Engineer: An arginine sits in a ring of acidic light-chain residues where this antibody Fv meets its target, a HicA family toxin of a type II toxin-antitoxin system.

The target sequence is: MKAKHRKTLQAVFTKPTLPGIIFSDMESLVIAVGGLIRESEGSRVVFELNGKRLYPHRPHPGKEAKRYQVEELRELLTSQGITP

The starting design is: VH: EVQLVESGGGLVQPGGSLRLSCAASGFTFSSYTMNWVRQAPGKGLEWVGEINNFRSRYTTHYAESVKGRFTISRDDSKNSLYLQMNSLKTEDTAVYYCARNFKKTDGDDDSDDDRGPWGQGTTVTVSS VL: DIVMTQTPLSLSVTPGQPASISCKSSQSLLDSDGSNLLNWVLQKPGQSPQRLIYEASNRFSGVPDRFSGSGSGTDFTLKISRVEAEDVGVYYCMQVPPYRTFGQGTKLEIK

Computed backbone of the complex, before any changes:
Amino acid sequence: MKAKHRKTLQAVFTKPTLPGIIFSDMESLVIAVGGLIRESEGSRVVFELNGKRLYPHRPHPGKEAKRYQVEELRELLTSQGITP
Amino acid sequence: EVQLVESGGGLVQPGGSLRLSCAASGFTFSSYTMNWVRQAPGKGLEWVGEINNFRSRYTTHYAESVKGRFTISRDDSKNSLYLQMNSLKTEDTAVYYCARNFKKTDGDDDSDDDRGPWGQGTTVTVSS
Amino acid sequence: DIVMTQTPLSLSVTPGQPASISCKSSQSLLDSDGSNLLNWVLQKPGQSPQRLIYEASNRFSGVPDRFSGSGSGTDFTLKISRVEAEDVGVYYCMQVPPYRTFGQGTKLEIK
Repeated sequence: MKAKHRKTLQAVFTKPTLPGIIFSDMESLVIAVGGLIRESEGSRVVFELNGKRLYPHRPHPGKEAKRYQVEELRELLTSQGITP
Repeated sequence: EVQLVESGGGLVQPGGSLRLSCAASGFTFSSYTMNWVRQAPGKGLEWVGEINNFRSRYTTHYAESVKGRFTISRDDSKNSLYLQMNSLKTEDTAVYYCARNFKKTDGDDDSDDDRGPWGQGTTVTVSS
Repeated sequence: DIVMTQTPLSLSVTPGQPASISCKSSQSLLDSDGSNLLNWVLQKPGQSPQRLIYEASNRFSGVPDRFSGSGSGTDFTLKISRVEAEDVGVYYCMQVPPYRTFGQGTKLEIK
């Protein structure tokens, strides 16, 4: 896993939940840990890891993920044994 | 203007093979997840499968009824989507549509109406 | 797998009268952002399908305001306030994402 992805992973697991995490960095992290990213309808994206799925809206406008999206990704990663 | 045009349908015997094509125009084809949807005579719509875009590494997913027999592929340089159908069964007889995902762009402006980016369909008949 | 069940399967309506179509899903379609992952699609006779409603209640651009969607979780309704001759066809509810899971369809006819 590249240093950039490790930085994103650390950020996702930081408590209290950070503002300002870039949504596309979360997408890259999902891919880096063996997950899949799919375009869906509207601004929805499917994050899939080991058969578990999230359906976040990609930010529009802007580039930052909402805090609840970061928390959901943290929970998904934790459930699959992925931690910093 | 967005257009999707299917071709390659026809009559084929059970156990045979057929390859469908979908030609896309009027949009950035490489940015979209593409789908095949079919409709048997007198029946409802059935999703067949999808192929993701370049960003999603072109991964594919299939309905259980076709898994292992059908293969979806795409060629972004030709704006084309394909469905390879092998080991065809009589229950595969249907009109096959290609379909694009709906996407919102630029500031949530709904003037880019995406109601109908489905093709006209191509008919596959599997009969002895 | 999600099963989508529509009622009625066939509906015959006098022009100008309302119509209502129900869709039930075997699992909740409510997403954590408060939206429902359910669309409505219309297939007019001899035509390919077209989108009507996304996320349970939002009309696609160009869809007349006599169409409205409602519901949450597992129970959804499409209403047409005053049916017109051009509204004939088969209406499908559809879960998306993750894929496209269709209901059986409801055929709307003019009597």

Analyst: That arginine is the target's R44. None of these binders has been made or assayed, so every structure and outcome is a prediction. Numbering is sequential along each chain rather than by an antibody scheme, and residues without a chain label are the target's.

Engineer: What does F to W at heavy-chain position 102 do?

Analyst: It outperforms the starting design in silico and is carried forward. Both rings at this CDR-H3 position rest against E41 and G42, with a hydrogen bond between the loop's backbone and that of G42. The hydrogen bond to E41 now comes from the side chain instead of the backbone. Tryptophan's ring NH plausibly suits that acidic neighbor.

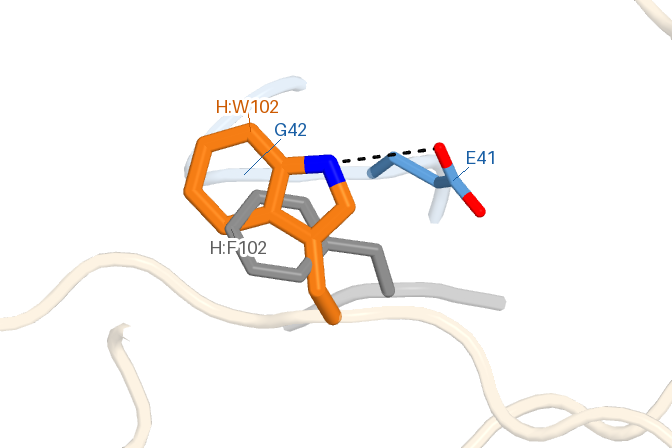
Heavy-chain F to W at position 102, with the old side chain gray, the new one orange, and target E41 and G42 blue. Throughout, dashed lines are the polar contacts of just the one model drawn; only those that persist from model to model count as bonds in the text.

Engineer: How about D to S at light-chain position 31?

Analyst: That is a predicted loss. The aspartate in CDR-L1 forms a salt bridge with R44, whereas serine offers only a neutral hydrogen bond, probably a poorer match for the positive charge. The backbone of light-chain P98 also loses its hydrogen bond to R38.

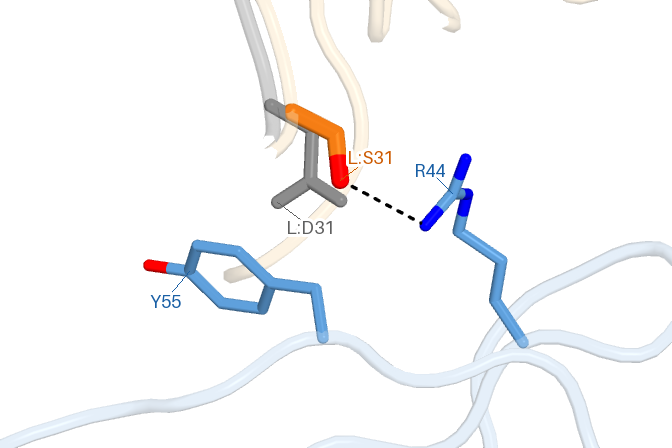
Light-chain D to S at position 31, beside target R44 and Y55.

Engineer: And S to D at light-chain position 35?

Analyst: This candidate underperforms badly in silico. The CDR-L1 serine only grazes R44, and another acid might seem welcome there. With aspartate, however, the complex cannot be modelled reliably, so there are no trustworthy contacts to explain the result.

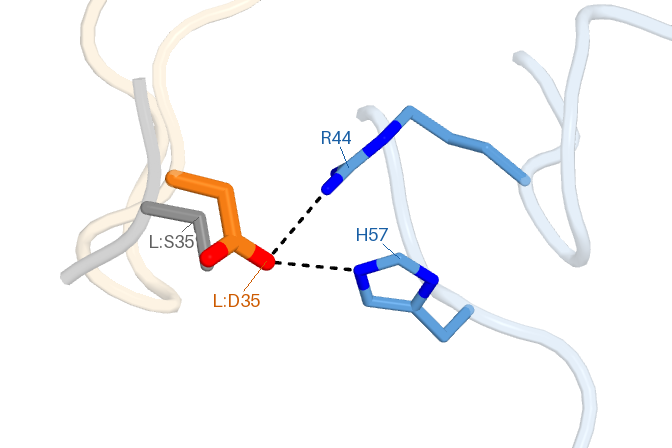
Light-chain S to D at position 35, with target R44 and H57.

Engineer: What happens with P to W at light-chain position 97?

Analyst: The predicted loss is large. This CDR-L3 proline nestles among S40, R44, V46 and Y55, while tryptophan keeps only Y55. The compact ring seems to fit a recess that the bulky one cannot, and a new hydrogen bond from light-chain S35 to R44 does not compensate.

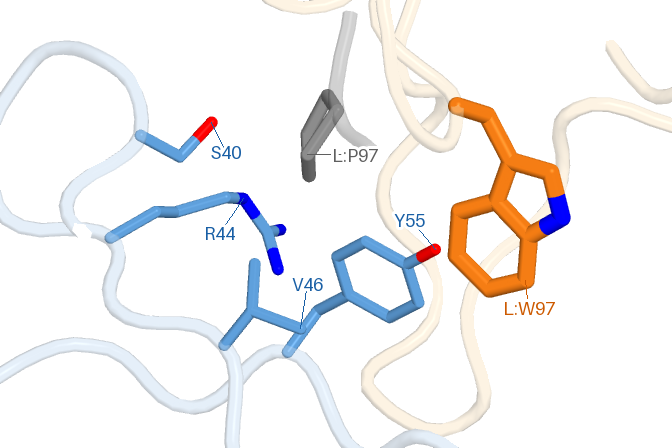
Light-chain P to W at position 97, with target S40, R44, V46 and Y55.

Engineer: Suppose S to G at heavy-chain position 56 comes with V to S at light-chain position 96?

Analyst: The pair is predicted to be harmful. In CDR-H2, serine's hydrogen bond to the E39 backbone gives way to one between the backbones of glycine and I37. In CDR-L3, a valine that hardly reaches S40 and E41 becomes a serine bonded to E41. Meanwhile, light-chain L37 loses Y55, light-chain P97 loses S40, and light-chain P98 loses R38. Neither edit can be blamed alone.

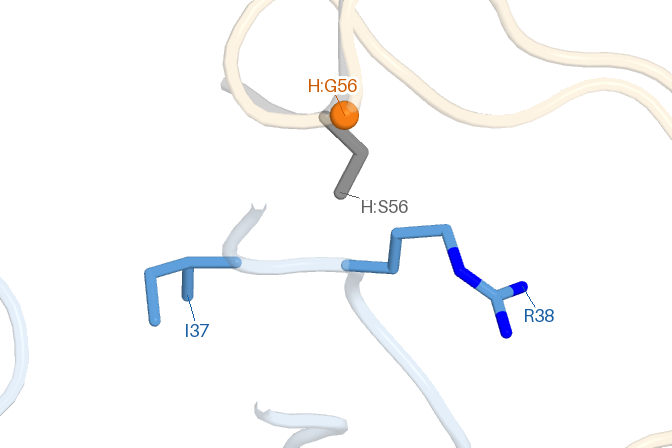
Heavy-chain S to G at position 56, near target I37 and R38, with the old binder laid onto the new pose.

Engineer: What about E to Y at heavy-chain position 50?

Analyst: It underperforms by a wide margin in silico. The CDR-H2 glutamate makes a salt bridge with R38, but tyrosine merely brushes R38 and E39. The bridge from light-chain R51 to E41 disappears too. Replacing a charged partner with a large neutral ring probably unsettles the wider interface.

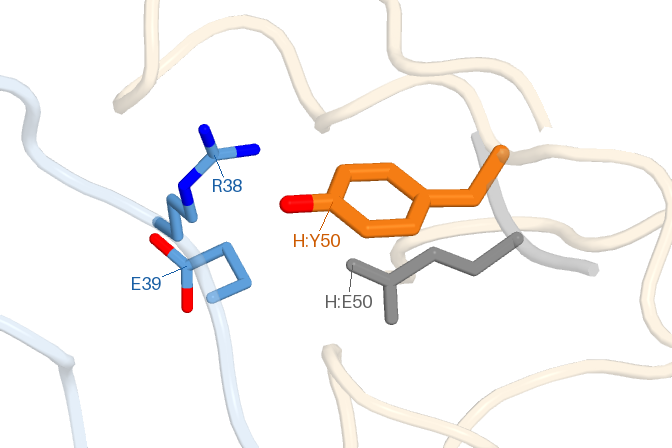
Heavy-chain E to Y at position 50, beside target R38 and E39.

Engineer: How do V to S at light-chain position 96 and R to W at light-chain position 100 fare together?

Analyst: They bring a predicted gain, and both join heavy-chain W102 in the best design so far. Serine again replaces valine's faint contacts with a hydrogen bond to E41. Tryptophan, also in CDR-L3, trades arginine's salt bridge with E41 for a hydrogen bond while still lying against it. Heavy-chain K103 gains a bridge to E39, though it nears the positive R58. E41 appears well served by neutral donors, but the credit belongs to the pair.

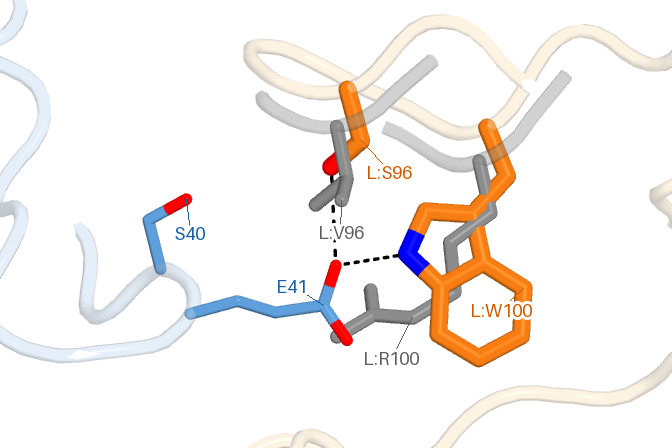
Light-chain R to W at position 100 and V to S at position 96, with target S40 and E41.

Engineer: What comes of P to T at light-chain position 98?

Analyst: It is predicted to be very harmful. Proline lies against R53 and Y55, and threonine scarcely meets either. Light-chain P97 also slips off R44, and light-chain W100 loses its hydrogen bond to E41. Proline's rigidity may hold CDR-L3 in shape for its neighbors.

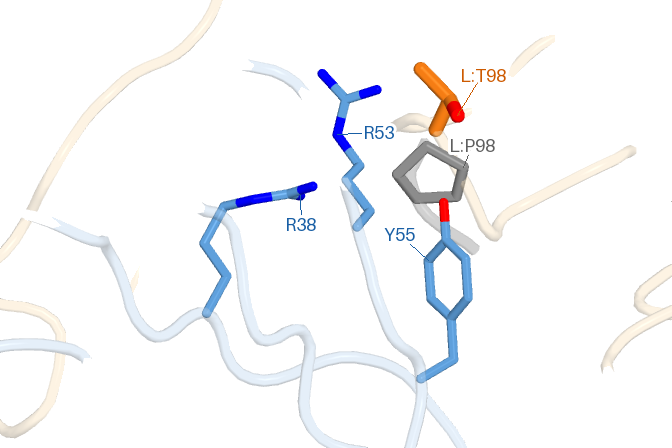
Light-chain P to T at position 98, with target R38, R53 and Y55.

Engineer: And R to S at heavy-chain position 55, plus L to P at light-chain position 37?

Analyst: In silico, this underperforms the best design so far. The CDR-H2 serine removes a positive charge near R58 but only skims I37. In CDR-L1, leucine covers R44 and Y55, while proline keeps just R44, and light-chain D33 loses its salt bridge to that arginine. These losses may outweigh any relief from repulsion, though the edits' effects cannot be separated.

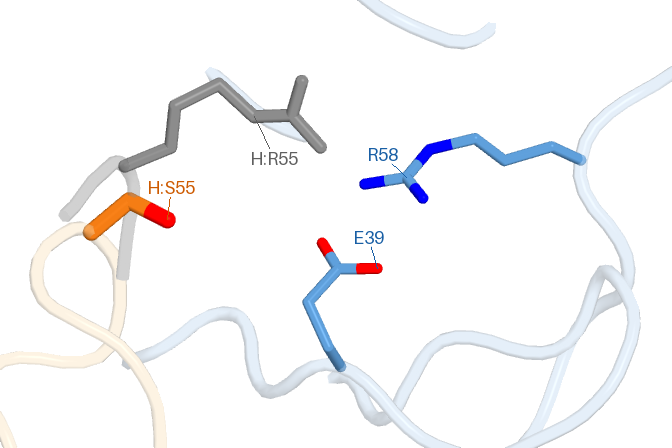
Heavy-chain R to S at position 55, with target E39 and R58.

Engineer: What does S to Y at light-chain position 96 give?

Analyst: A predicted loss. Tyrosine leans on S40 and E41 and hydrogen bonds to S40, but serine's bond to E41 goes, as does the one from light-chain W100. Although heavy-chain W102 gains a bond to E41, the small hydroxyl side chain seems to fit this spot better.

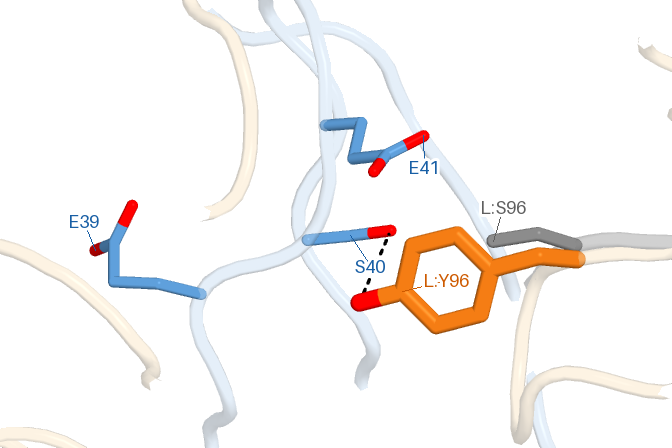
Light-chain S to Y at position 96, beside target E39, S40 and E41.

Engineer: How about R to Y at heavy-chain position 57 with L to D at light-chain position 37?

Analyst: That candidate underperforms heavily in silico. The CDR-H2 arginine has only a glancing contact with I31, and tyrosine does little more with I31 and L36. Aspartate exchanges leucine's packing against R44 and Y55 for a salt bridge to R44, while light-chain E55 loses its own. The acids may be competing for one arginine, but either edit could contribute.

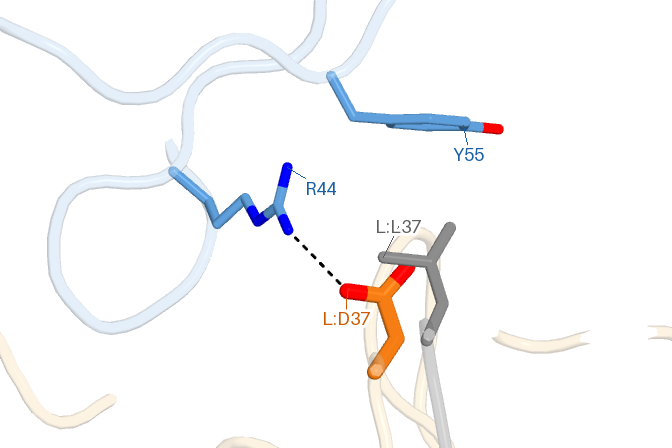
Light-chain L to D at position 37, with target R44 and Y55.

Engineer: What if S to I at heavy-chain position 56 accompanies P to D at light-chain position 98?

Analyst: Together they are predicted to be harmful. Isoleucine rests on I37 and E39 but gives up serine's hydrogen bond, which in the best design so far goes to the I37 backbone. Aspartate bridges to R53 but lacks proline's contact with Y55. Heavy-chain T33 and K103 also lose their bonds to E39, so the new contacts apparently cost more than they return.

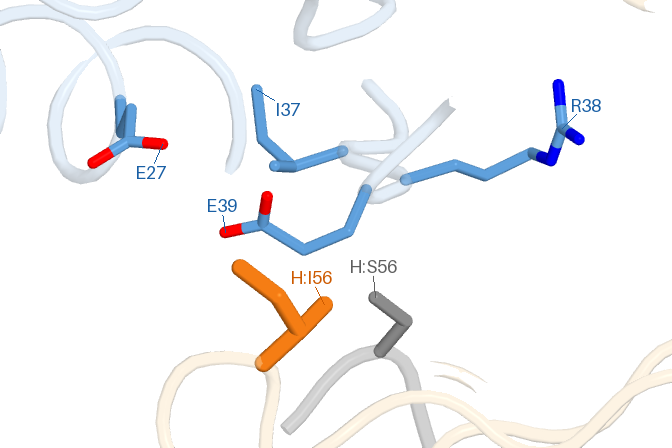
Heavy-chain S to I at position 56, with target E27, I37, R38 and E39.

Engineer: And W to Y at heavy-chain position 102, alongside L to E at light-chain position 37?

Analyst: The result is a large predicted loss. Tyrosine preserves tryptophan's contacts with E41 and G42. Glutamate bridges to R44 but abandons Y55, and light-chain E55 again loses its bridge. The echo of the aspartate candidate suggests that acids suit light-chain position 37 poorly, although neither appears there as a lone edit.

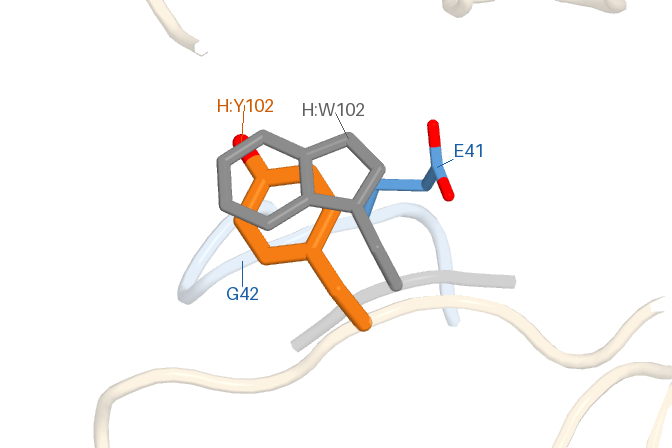
Heavy-chain W to Y at position 102, beside target E41 and G42.

Engineer: What happens with R to I at heavy-chain position 57?

Analyst: It is predicted to be helpful and enters the best design so far. Isoleucine settles against I31, which arginine hardly reaches, and heavy-chain F54 now lies on E27, I31 and I37. Heavy-chain R55 and K103 no longer sit near the like-charged R58. A snugger hydrophobic patch and less repulsion probably outweigh the lost bond from heavy-chain S56 to I37.

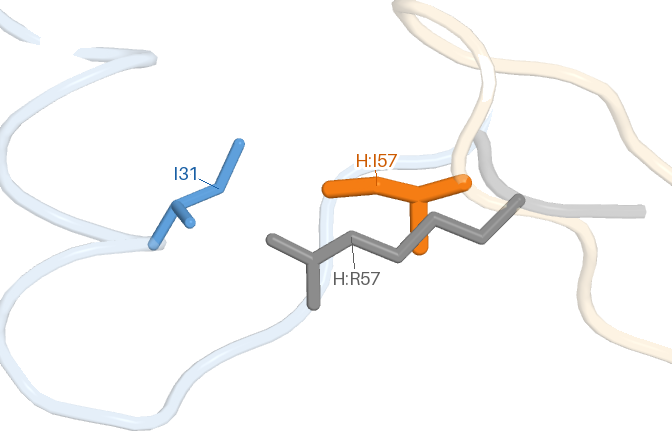
Heavy-chain R to I at position 57, with target I31.

Engineer: How does N to E at heavy-chain position 52 fare?

Analyst: It underperforms sharply in silico. Both side chains at this CDR-H2 position touch R38, but only asparagine hydrogen bonds to the E39 backbone. Heavy-chain F54 also comes away from E27, I31 and I37. Glutamate is longer and lacks the amide donor, which may displace the loop.

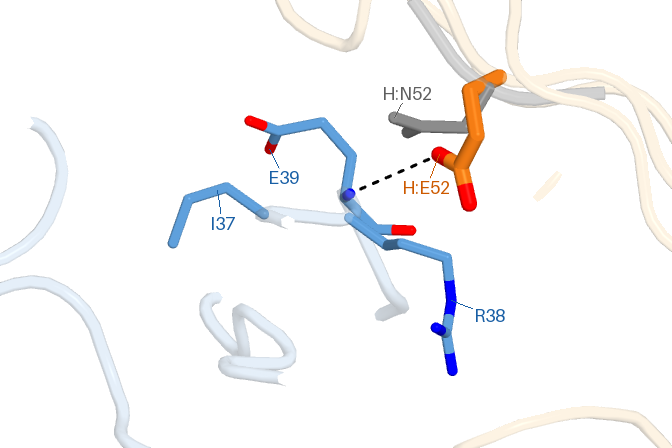
Heavy-chain N to E at position 52, with target I37, R38 and E39.

Engineer: What about F to Y at heavy-chain position 54 with S to D at light-chain position 35?

Analyst: The pair is predicted to be harmless, but brings no clear gain and is not kept. Tyrosine retains phenylalanine's packing and adds a hydrogen bond to E27. Aspartate goes beyond serine's faint contact, bridging to R44 and bonding to H57, while heavy-chain R55 loses a bond to the S24 backbone. That same aspartate is very harmful alone in an earlier design's prediction, so its effect seems to depend on context.

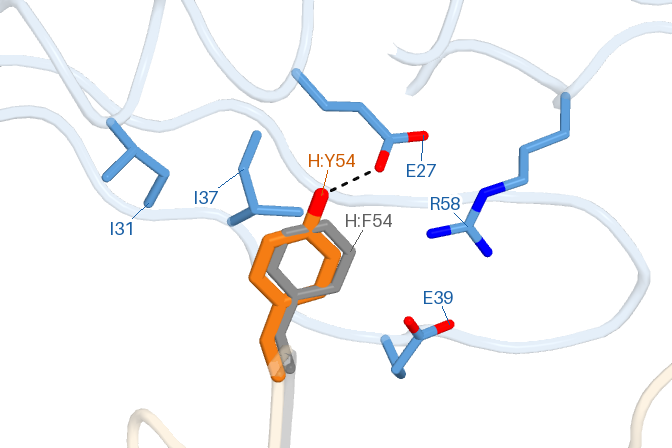
Heavy-chain F to Y at position 54, with target E27, I31, I37, E39 and R58.

Engineer: Which design is best overall?

Analyst: The one carrying heavy-chain W102 and I57 with light-chain S96 and W100. It far outperforms the start in silico, and its interface is predicted with confidence.

Its sequence is: VH: EVQLVESGGGLVQPGGSLRLSCAASGFTFSSYTMNWVRQAPGKGLEWVGEINNFRSIYTTHYAESVKGRFTISRDDSKNSLYLQMNSLKTEDTAVYYCARNWKKTDGDDDSDDDRGPWGQGTTVTVSS VL: DIVMTQTPLSLSVTPGQPASISCKSSQSLLDSDGSNLLNWVLQKPGQSPQRLIYEASNRFSGVPDRFSGSGSGTDFTLKISRVEAEDVGVYYCMQSPPYWTFGQGTKLEIK

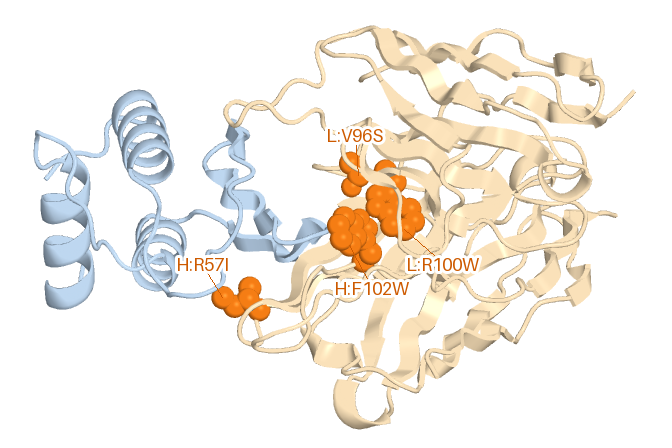
The whole final complex, with the target pale blue, the binder pale orange, and side chains that differ from the start as orange spheres.

Engineer: So what does this target want from a binder?

Analyst: The predictions favor well-placed acids facing its arginines: light-chain D31, D33 and E55 around R44, and heavy-chain E50 at R38. Around E41 they favor tryptophan at heavy-chain position 102 and the neutral donors light-chain S96 and W100, with light-chain R51 supplying a salt bridge. They also favor compact nonpolar side chains, with light-chain L37, P97 and P98 on Y55 and heavy-chain I57 on I31, and the amide of heavy-chain N52 at the E39 backbone.

They argue against bulky rings at light-chain positions 96 and 97, replacing either of those prolines, removing the acids at heavy-chain position 50 or light-chain position 31, and buying a new salt bridge at the price of contact with Y55.